Q: Which surface of the target does this binder cover? The target is the 50S ribosomal protein L21 from Rickettsia, and the binder is a nanobody whose three variable loops (CDR1, CDR2 and CDR3) do the gripping. Both chains are numbered straight through from their first residue.
Target sequence: MFAVVKCGSKDYKVSAGDVIDVEKLDRTVGSVIKLDQVLLRSSGKKLEIGYPAVKGLVVEASIVEHFKDRKILVFKKKRRKNYRRKNGHRQNLTKIKIIKI
Starting nanobody sequence: QVQLVESGGGLVQAGGSLRLSCAASGRTSSIAAIGWFRQAPGKEREIVGAIILRFDITYYADSVRGRVTISRDYAQNTVYLQMNSLKPEDTAVYYCAALRPTGGTGYVDTGYMNYWGQGTQVTVSS

In silico complex, binder last:
């Protein structure tokens, strides 16, 4: 059983129990949220496809933490200490755990 | 406006494999999903699996999970159902069907598919 949800600018394929990092949400750690942009849901006997979204469906998730992250693309190898440049953009992210689909 | 033709059915021994093909023609650019369904004698038509074309995501019913794979050939507009480890209970007429959305919510389900092929018989002997 899985769903595809839009959260922020991105789509995520999720199942119950998954932990994913999404664009920052203005919600307190520990709170339960409802993701209502459900693009696709598979439930054993049903496969639902939204145009644009499946109406009446939400995916529940809990806020685990908020943090900043940093993409290191061309400098990820150990000899690439030249990523020492401090001009990288750090993304504000929220870690959520999928409770219910 | 969309025509679907199944092929590849036949008689196979238990434990064997078959690959079914679903060739689509006509106005296929707006098809959201292709599903494989089967109907055994005396039973209702049931989903086997589907491919969601926008996301290239496959879905499989629990009764066949791990034994079937759906793939597609974009150049030939064809979707395949590879079936392995076949069992006598897999004996059925197999159909492919297409979902063309009209807005709102679509369902990959026997009552909601817009186009159906004529079916291909698969018989699994013990």
């Amino acid at each position: 059983m899985f769903a595809v949800v839009k959260c922020g600018s991105k789509d995520y394929k999720v199942s119950a129990g998954d932990v994913i990092d999404v664009e920052k949400l203005d919600r307190t750690v520990g709170s339960v949220i409802k993701l209502d942009q459900v693009l696709l849901r598979s439930s054993g006997k049903k496969l639902e496809i939204g145009y644009p979204a499946v109406k009446g469906l939400v995916v529940e998730a809990s806020i685990v933490e908020h943090f900043k992250d940093r993409k290191i693309l061309v400098f990820k190898k150990k000899r690439r200490k030249n990523y020492r440049r401090k001009n990288g953009h750090r993304q504000n992210l929220t870690k959520i755990k999928i409770i219910k689909i | 406006q969309v025509q679907l033709v199944e092929s590849g059915g036949g008689l196979v021994q238990a434990g064997g494999s078959l690959r079914l093909s679903c060739a689509a023609s006509g106005r296929t650019s707006s098809i959201a999903a292709i599903g494989w369904f089967r109907q055994a004698p005396g039973k209702e038509r049931e989903i086997v699996g589907a491919i969601i074309l926008r996301f290239d995501i496959t879905y499989y019913a629990d009764s066949v999970r791990g034994r079937v794979t759906i793939s597609r050939d974009y150049a030939q507009n064809t979707v395949y159902l590879q079936m392995n480890s076949l069992k006598p209970e897999d004996t059925a007429v197999y159909y492919c069907a297409a979902l063309r959305p009209t807005g709102g919510t679509g369902y990959v389900d026997t009552g909601y598919m817009n186009y159906w092929g004529q079916g291909t018989q698969v018989t699994v002997s013990s």

A: It covers a patch of strands with a loop at its edge. On the strands, the target's F2, V4, L39, L40, L47 and I49 form a greasy surface, with S42, K46 and E48 as polar neighbors. The loop running from Y51 to K55 adds an exposed aromatic ring. The binder's CDR2 lays I52, F55, I57 and Y59 over the greasy part, while its CDR3 runs alongside the target's L47, I49 and Y51, pairing backbone to backbone. Every structure and binding effect discussed here is a computed prediction, however plausible, and none has been measured.

Q: Take the starting design as the reference. The first round makes two mutations: Y to N at position 59 and G to W at position 104. Y59, in CDR2, rests against the target's S42 and L47, and its side chain hydrogen-bonds to the backbone of G44. G104, in CDR3, shares a backbone-to-backbone hydrogen bond with the target's Y51. What happens?

A: Predicted binding is unchanged, so the reference stays as it is. N59 now hydrogen-bonds to the target's S42 but gives up L47 and G44. W104 keeps the backbone bond and lays its ring against P52 and K55, while the binder's Y107 also reaches K46. The tryptophan's added contact may offset what the smaller asparagine loses, though the pair can't be separated.

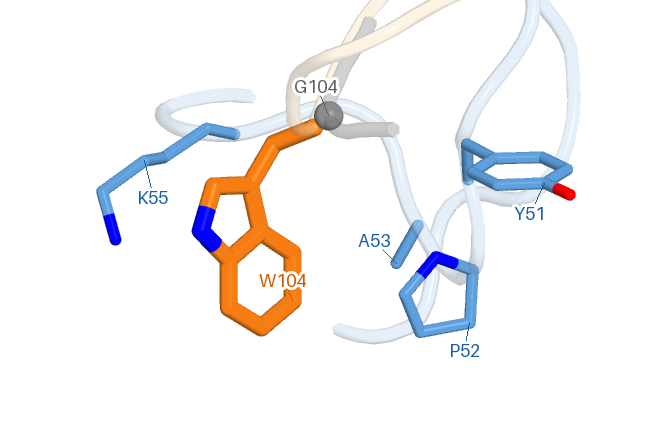
Close-up of G104W, with the old residue in gray, the new one in orange and the target's Y51, P52, A53 and K55 in blue. Dashes in these pictures mark polar contacts in a single prediction; the text follows the consensus of the predictions, so the two can differ.

Q: Next come I to L at position 57 and V to L at position 108. I57 in CDR2 sits on the target's F2 and L40. V108 in CDR3 covers L47 and I49 and pairs its backbone with L47. Does reshaping these greasy side chains matter?

A: Not by this prediction: binding is unchanged, and the reference stands. L57 still covers F2 and L40, and L108 still covers L47 and I49, although its backbone bond to L47 is gone. Elsewhere, the binder's T105 leaves V54, and the backbone of S30 gains a hydrogen bond to Y51. Leucine is about as greasy as the residues it replaces, which probably keeps the patch covered.

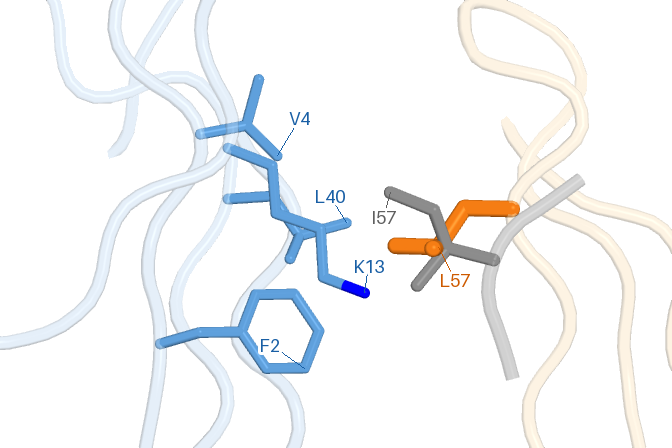
Close-up of I57L near the target's F2, V4, K13 and L40.

Q: The third round pairs F to L at position 55 with G to L at position 106. F55 in CDR2 lies over the target's V4, L39 and L40. G106 in CDR3 has no side chain to offer, but its backbone bonds to that of I49. How does the pair fare?

A: Predicted affinity is about the same, and neither mutation is kept. L55 holds L39 and L40 but loses V4, and the binder's I57 drops F2. L106 keeps the backbone bond and adds contact with the target's Y51, while the side chain of R54 now bonds to the backbone of G50 and P52. Gains near Y51 may be balancing losses in CDR2, but the pair hides each share.

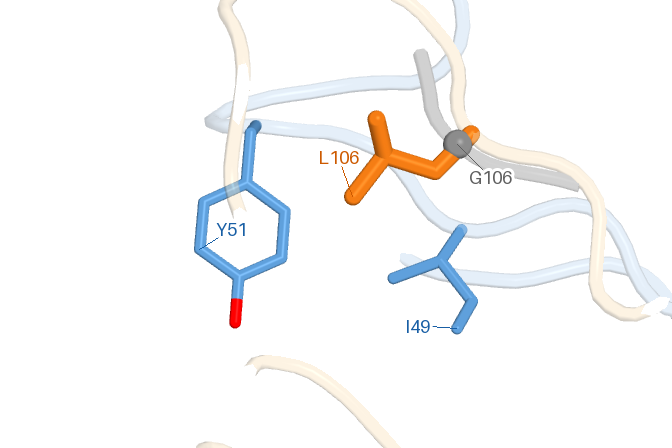
Close-up of G106L beside the target's I49 and Y51.

Q: Now Y to F at position 59, with G to P at position 104. Y59 still touches the target's S42 and L47 and bonds to the backbone of G44, and G104 still pairs with Y51. What does this do?

A: Predicted binding is unchanged again, and the reference carries on. F59 keeps L47 but loses S42 and the bond to G44, as expected when the hydroxyl is removed. P104 keeps its backbone bond to Y51. The contacts don't show why losing the hydroxyl costs nothing here.

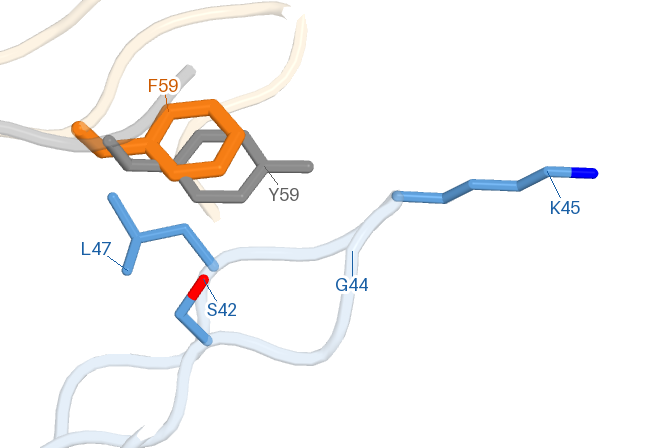
Close-up of Y59F near the target's S42, G44, K45 and L47.

Q: What about Y to Q at position 107 together with V to T at position 108? Y107 in CDR3 leans on the target's E48, and V108 covers L47 and I49 while pairing its backbone with L47.

A: Predicted affinity is lower, so both are dropped. On paper there are new polar contacts: Q107 hydrogen-bonds to the target's K46 and lies along K46 and E48, and the side chain of T108 bonds to the backbone of L47, whose backbone pairing survives. The binder's Y59 also touches G44. But T108 no longer covers I49, and that lost greasy contact may outweigh the polar gains. The loss of Y107's ring could matter as well.

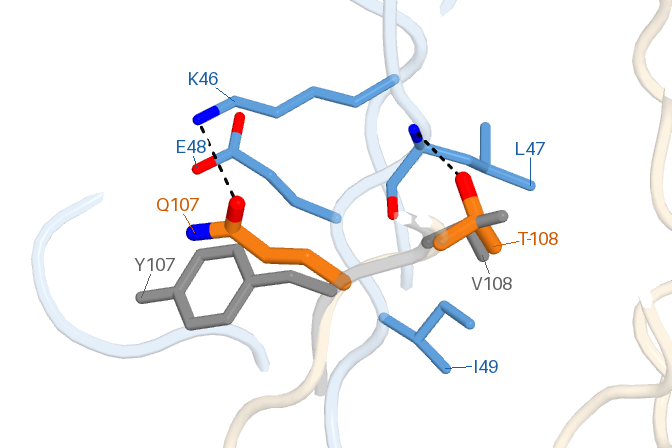
Close-up of Y107Q and V108T around the target's K46, L47, E48 and I49.

Q: The sixth round changes A to Y at position 32 and R to W at position 54. A32, in CDR1, makes no lasting contact, and R54, in CDR2, only grazes the target's D11 and L39. Does the extra aromatic surface help?

A: Predicted binding is reduced, and the reference is kept. Y32 looks busy, resting on the target's I49 and Y51 and bonding through its side chain to the backbone of G50. W54, though, makes no lasting contact. Removing arginine's positive charge near the acidic D11 may cost something, but the contacts don't fully account for the result.

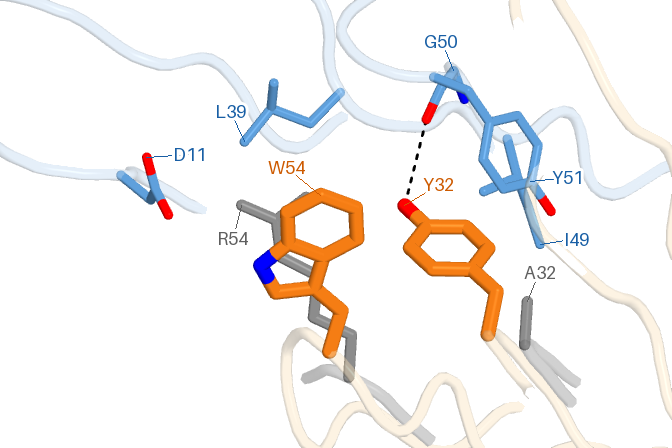
Close-up of A32Y and R54W near the target's D11, L39, I49, G50 and Y51.

Q: Turn to the start of CDR3: P to I at position 101 and T to R at position 102. P101 touches the target's Y51, and T102 has no lasting contact. What is predicted?

A: Predicted affinity is higher, and both mutations enter the reference. I101 still rests on the target's Y51 and now reaches I49 too, while R102 just brushes Y51. The larger greasy side chain at 101 is a likely contributor, though arginine's share is unknown.

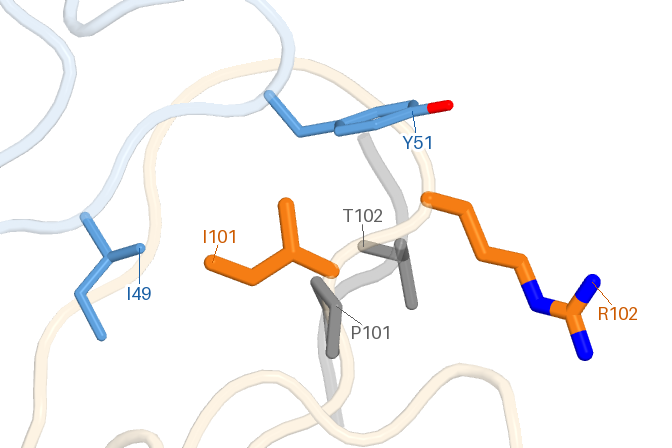
Close-up of P101I and T102R beside the target's I49 and Y51.

Q: With I101 and R102 in place, the next mutations are I to L at position 52 and Y to T at position 107. I52 in CDR2 sits over the target's L40, L47 and I49, and Y107 leans on E48. What happens?

A: Predicted affinity is far lower, and neither is kept. L52 touches the same three target residues as before. T107 merely skims K46, L47 and E48. Losing the tyrosine's broad ring is the more visible change, so it may carry much of the cost, but the pairing leaves leucine under suspicion too.

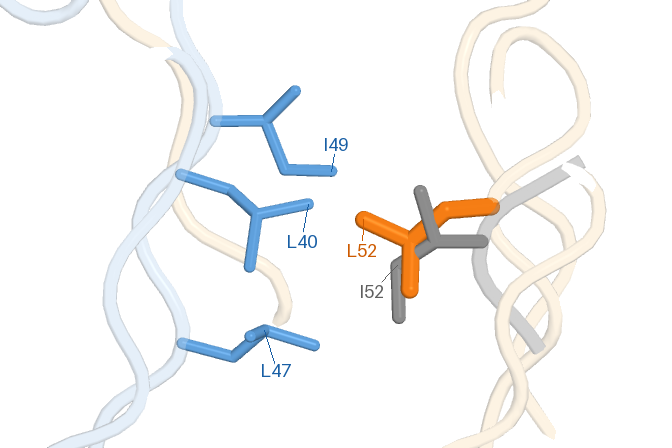
Close-up of I52L over the target's L40, L47 and I49.

Q: This round puts proline at two places: I to P at position 101, which restores the starting residue, and V to P at position 108. I101 covers the target's I49 and Y51. V108 sits on L47 and pairs with its backbone. Is proline acceptable?

A: Predicted binding is reduced, so I101 and V108 stay. P101 keeps Y51 but not I49. P108 covers L47 and I49, yet its backbone bond to L47 disappears, as does the bond from the binder's Y59 to the backbone of G44. The lost hydrogen bonds and the shorter reach at 101 may all contribute.

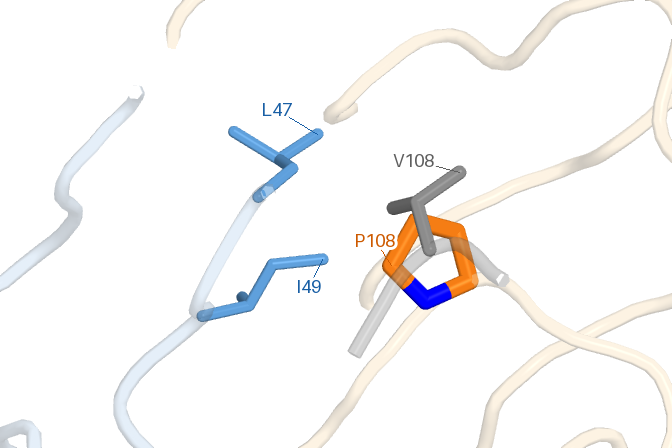
Close-up of V108P near the target's L47 and I49.

Q: Here is a single mutation, Y to N at position 59. In the reference, Y59 lies on the target's L47 and bonds through its side chain to the backbone of G44. What does asparagine do alone?

A: Predicted binding is unchanged, and the reference keeps its tyrosine. N59 trades both contacts for a hydrogen bond to the target's S42. Together with the earlier phenylalanine pair, this suggests a tolerant position that contributes modestly.

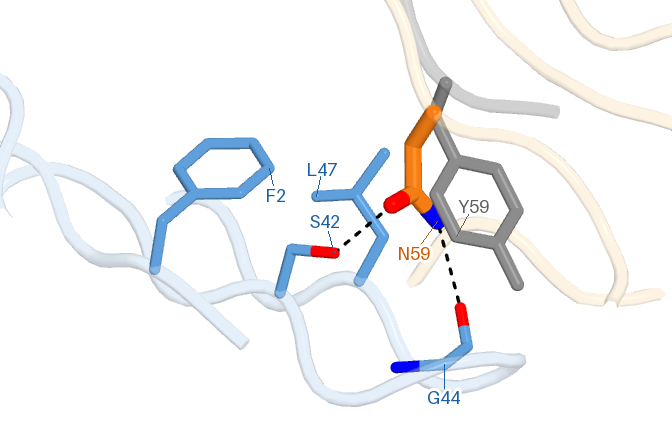
Close-up of Y59N near the target's F2, S42, G44 and L47.

Q: Next are G to S at position 104 and V to L at position 108. G104 pairs its backbone with the target's Y51, and V108 sits on L47 while pairing with that residue's backbone. Both changes look small. Are they?

A: Not in the prediction, where affinity is far lower; the reference is untouched. S104 keeps its backbone bond to Y51. L108 covers L47 and I49 but loses the backbone bond to L47. That loss may contribute, yet the same leucine lost the same bond in the second round without a predicted penalty, so the contacts don't explain the size of this drop.

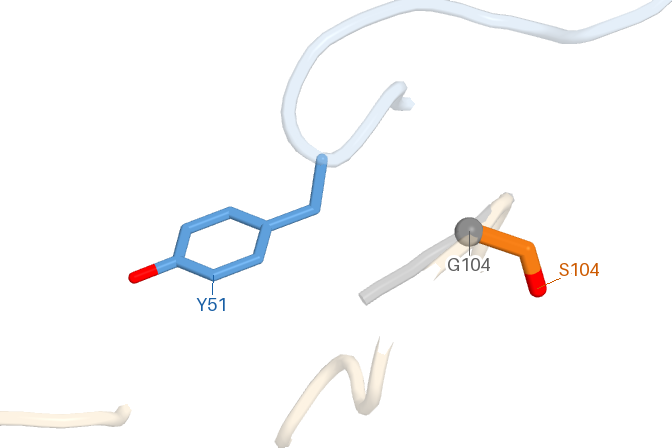
Close-up of G104S beside the target's Y51.

Q: The twelfth round brings in two large rings: I to W at position 57 and G to F at position 104. I57 rests on the target's F2, and G104 keeps its backbone bond to Y51. Does size pay?

A: Predicted binding is greatly reduced, and both are left out. W57 spreads over the target's F2, V4 and K13, but the binder's F55 loses V4. F104 keeps the backbone bond and gains no side-chain contact. The bulky tryptophan may be crowding its neighbor, though phenylalanine at 104 could share the blame.

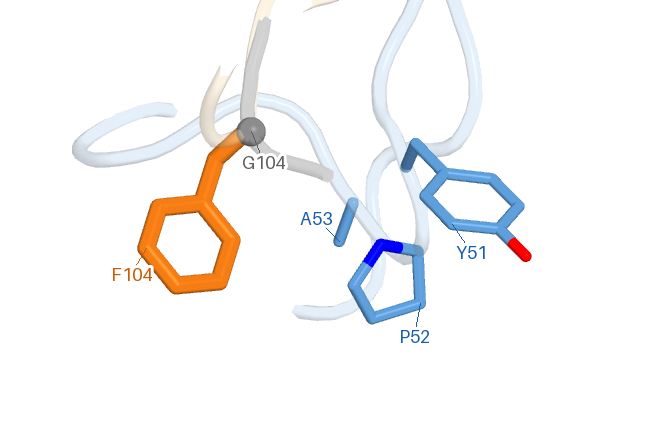
Close-up of G104F near the target's Y51, P52 and A53.

Q: G to L at position 106 returns, this time alone. G106 contributes only its backbone bond to the target's I49. What does the leucine do by itself?

A: Predicted affinity is higher, and L106 joins I101 and R102 in the reference. The backbone bond to I49 stays, and the new side chain rests on the target's Y51. The binder's A32 also meets Y51, Y59 touches S42, and R54 no longer crowds the like-charged K6, though I101 loses I49. A greasy side chain over an exposed aromatic ring is a plausible reason, and here the gain belongs to one mutation.

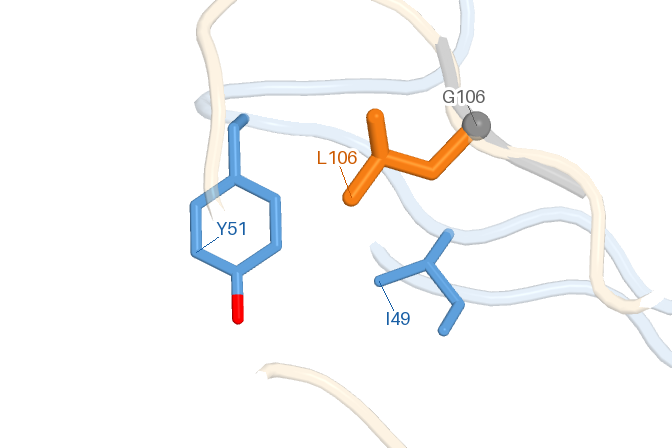
Close-up of G106L beside the target's I49 and Y51.

Q: Now I to R at position 52 and Y to F at position 107. I52 covers the target's L40, L47 and I49, and Y107 leans on E48. How does this pair do?

A: Predicted affinity is far lower, and the reference stays put. The model doesn't settle on a trustworthy placement, so new contacts can't be read. Arginine's charge is a poor match for a greasy patch, which probably hurts, but the effect of phenylalanine at 107 remains unseparated.

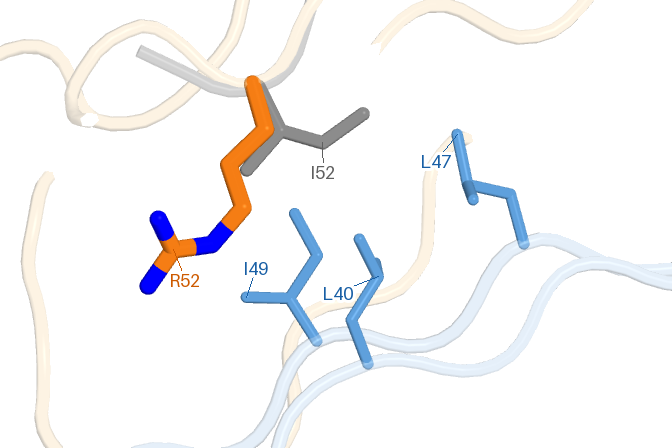
Close-up of I52R, laid onto the earlier design's pose, near the target's L40, L47 and I49.

Q: What of I to L at position 57 with R to S at position 102? I57 sits on the target's F2 and L40, and R102 lightly brushes Y51.

A: Predicted binding is reduced, so I57 and R102 remain. L57 holds F2 and touches K13 but lets go of L40, and S102 brushes Y51 much as arginine did. Losing L40 may be the cost, since the leucine of the second round kept that contact and showed no penalty. Removing arginine could also matter.

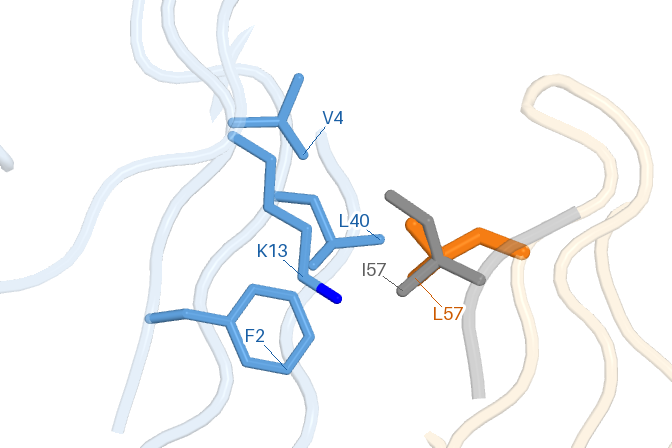
Close-up of I57L near the target's F2, V4, K13 and L40.

Q: This round changes G to R at position 103 and D to E at position 109, both in CDR3. G103 only skims the target's Y51, and D109 has no lasting contact. Can such marginal positions matter?

A: Predicted affinity is higher, and both mutations are carried forward. Yet R103 still only skims Y51, and E109 comes just within reach of K46. Opposite charges at E109 and K46 may help a little, but contacts this faint explain little of the gain.

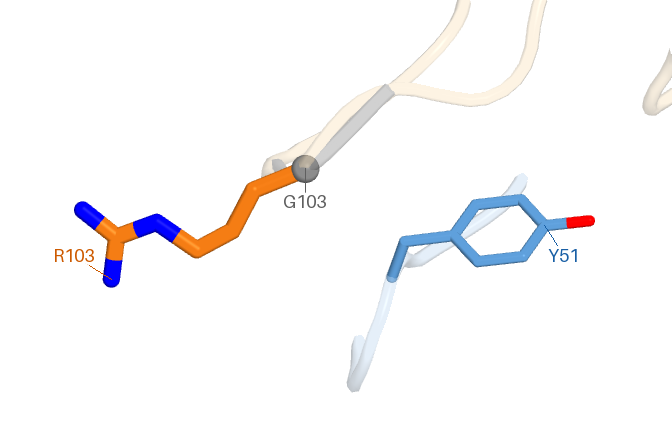
Close-up of G103R beside the target's Y51.

Q: Next, R to L at position 54 and T to K at position 105. R54 lightly touches the target's L39, G50, Y51 and P52. The side chain of T105 bonds to the backbone of K55. What follows?

A: Predicted binding is greatly reduced, and neither is adopted. L54 settles on the target's Y51, and K105 forms a salt bridge with E48 and touches V54, but the bond to K55 is gone. Around them, R103 moves onto Y51, while A32 loses Y51, F55 loses V4 and I57 loses F2. Those lost greasy contacts may outweigh the salt bridge; which mutation causes them is unclear.

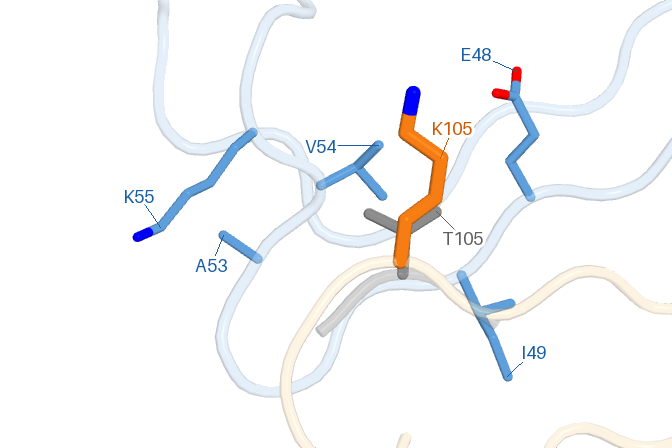
Close-up of T105K near the target's E48, I49, A53, V54 and K55.

Q: And I to V at position 52, on its own? I52 covers the target's L40, L47 and I49.

A: Predicted binding is unchanged, and the reference keeps isoleucine. V52 touches the same three target residues. Valine is slightly smaller but just as greasy, which likely suffices.

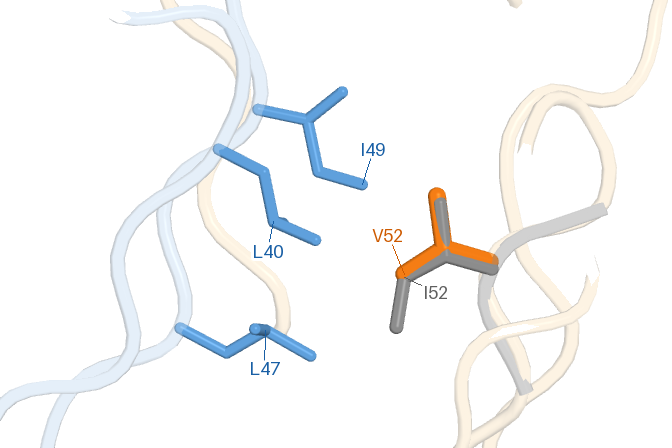
Close-up of I52V over the target's L40, L47 and I49.

Q: Where does that leave the best design?

A: The overall best is the reference formed in the sixteenth round. It carries P to I at 101, T to R at 102, G to R at 103, G to L at 106 and D to E at 109. Its predicted affinity is far higher than the starting design's, and confidence in its modelled interface is moderate.
Final nanobody sequence: QVQLVESGGGLVQAGGSLRLSCAASGRTSSIAAIGWFRQAPGKEREIVGAIILRFDITYYADSVRGRVTISRDYAQNTVYLQMNSLKPEDTAVYYCAALRIRRGTLYVETGYMNYWGQGTQVTVSS

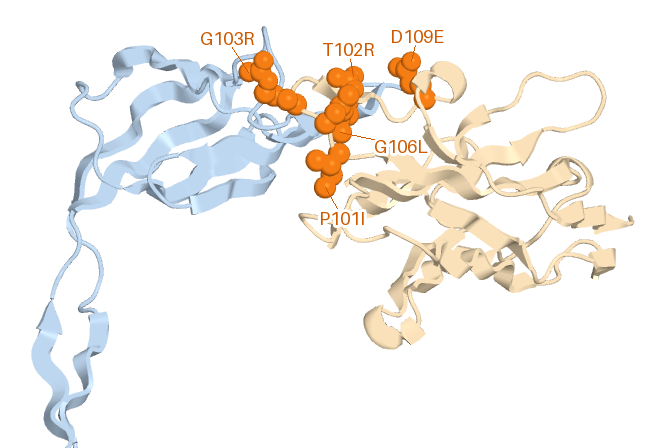
The whole final complex, with the target in pale blue, the binder in pale orange and the side chains that differ from the start as orange spheres.

Q: What, then, does this target want from a binder?

A: The predictions favor greasy side chains over its greasy strands. At position 52, facing the target's L40, L47 and I49, isoleucine and valine serve equally well; arginine appears only in a pair that falls far, and leucine's one pair falls far too. F55 covers V4, L39 and L40, and its leucine variant was tried only in a neutral pair. At 57, isoleucine suits F2 and L40; leucine gives mixed results and tryptophan a poor one, always in pairs. Position 59 is forgiving.

The target's Y51 favors greasy cover from CDR3. Leucine at 106 has the clearest support, because it improves the prediction alone, while isoleucine at 101 gains only alongside R102. Arginine at 103 and glutamate at 109 also arrive together, with little contact to explain them.

Elsewhere the predictions favor leaving CDR3 as it is. Y107 leans on E48, and all three of its replacements sit in pairs that lose. V108 covers L47 and pairs with its backbone; threonine and proline come in losing pairs, and leucine is neutral once and poor once. At 104, where the backbone pairs with Y51, tryptophan and proline are neutral in pairs, while serine and phenylalanine fall far in theirs, so glycine is the cautious choice. T105, bonded to the backbone of K55, also looks worth keeping, as do A32 and R54, though none of these was tested alone.

What the predictions advise against, then, is charge set against the greasy strands, an oversized ring at 57, and trading greasy contact for a new polar bond on the assumption that more bonds mean higher predicted affinity.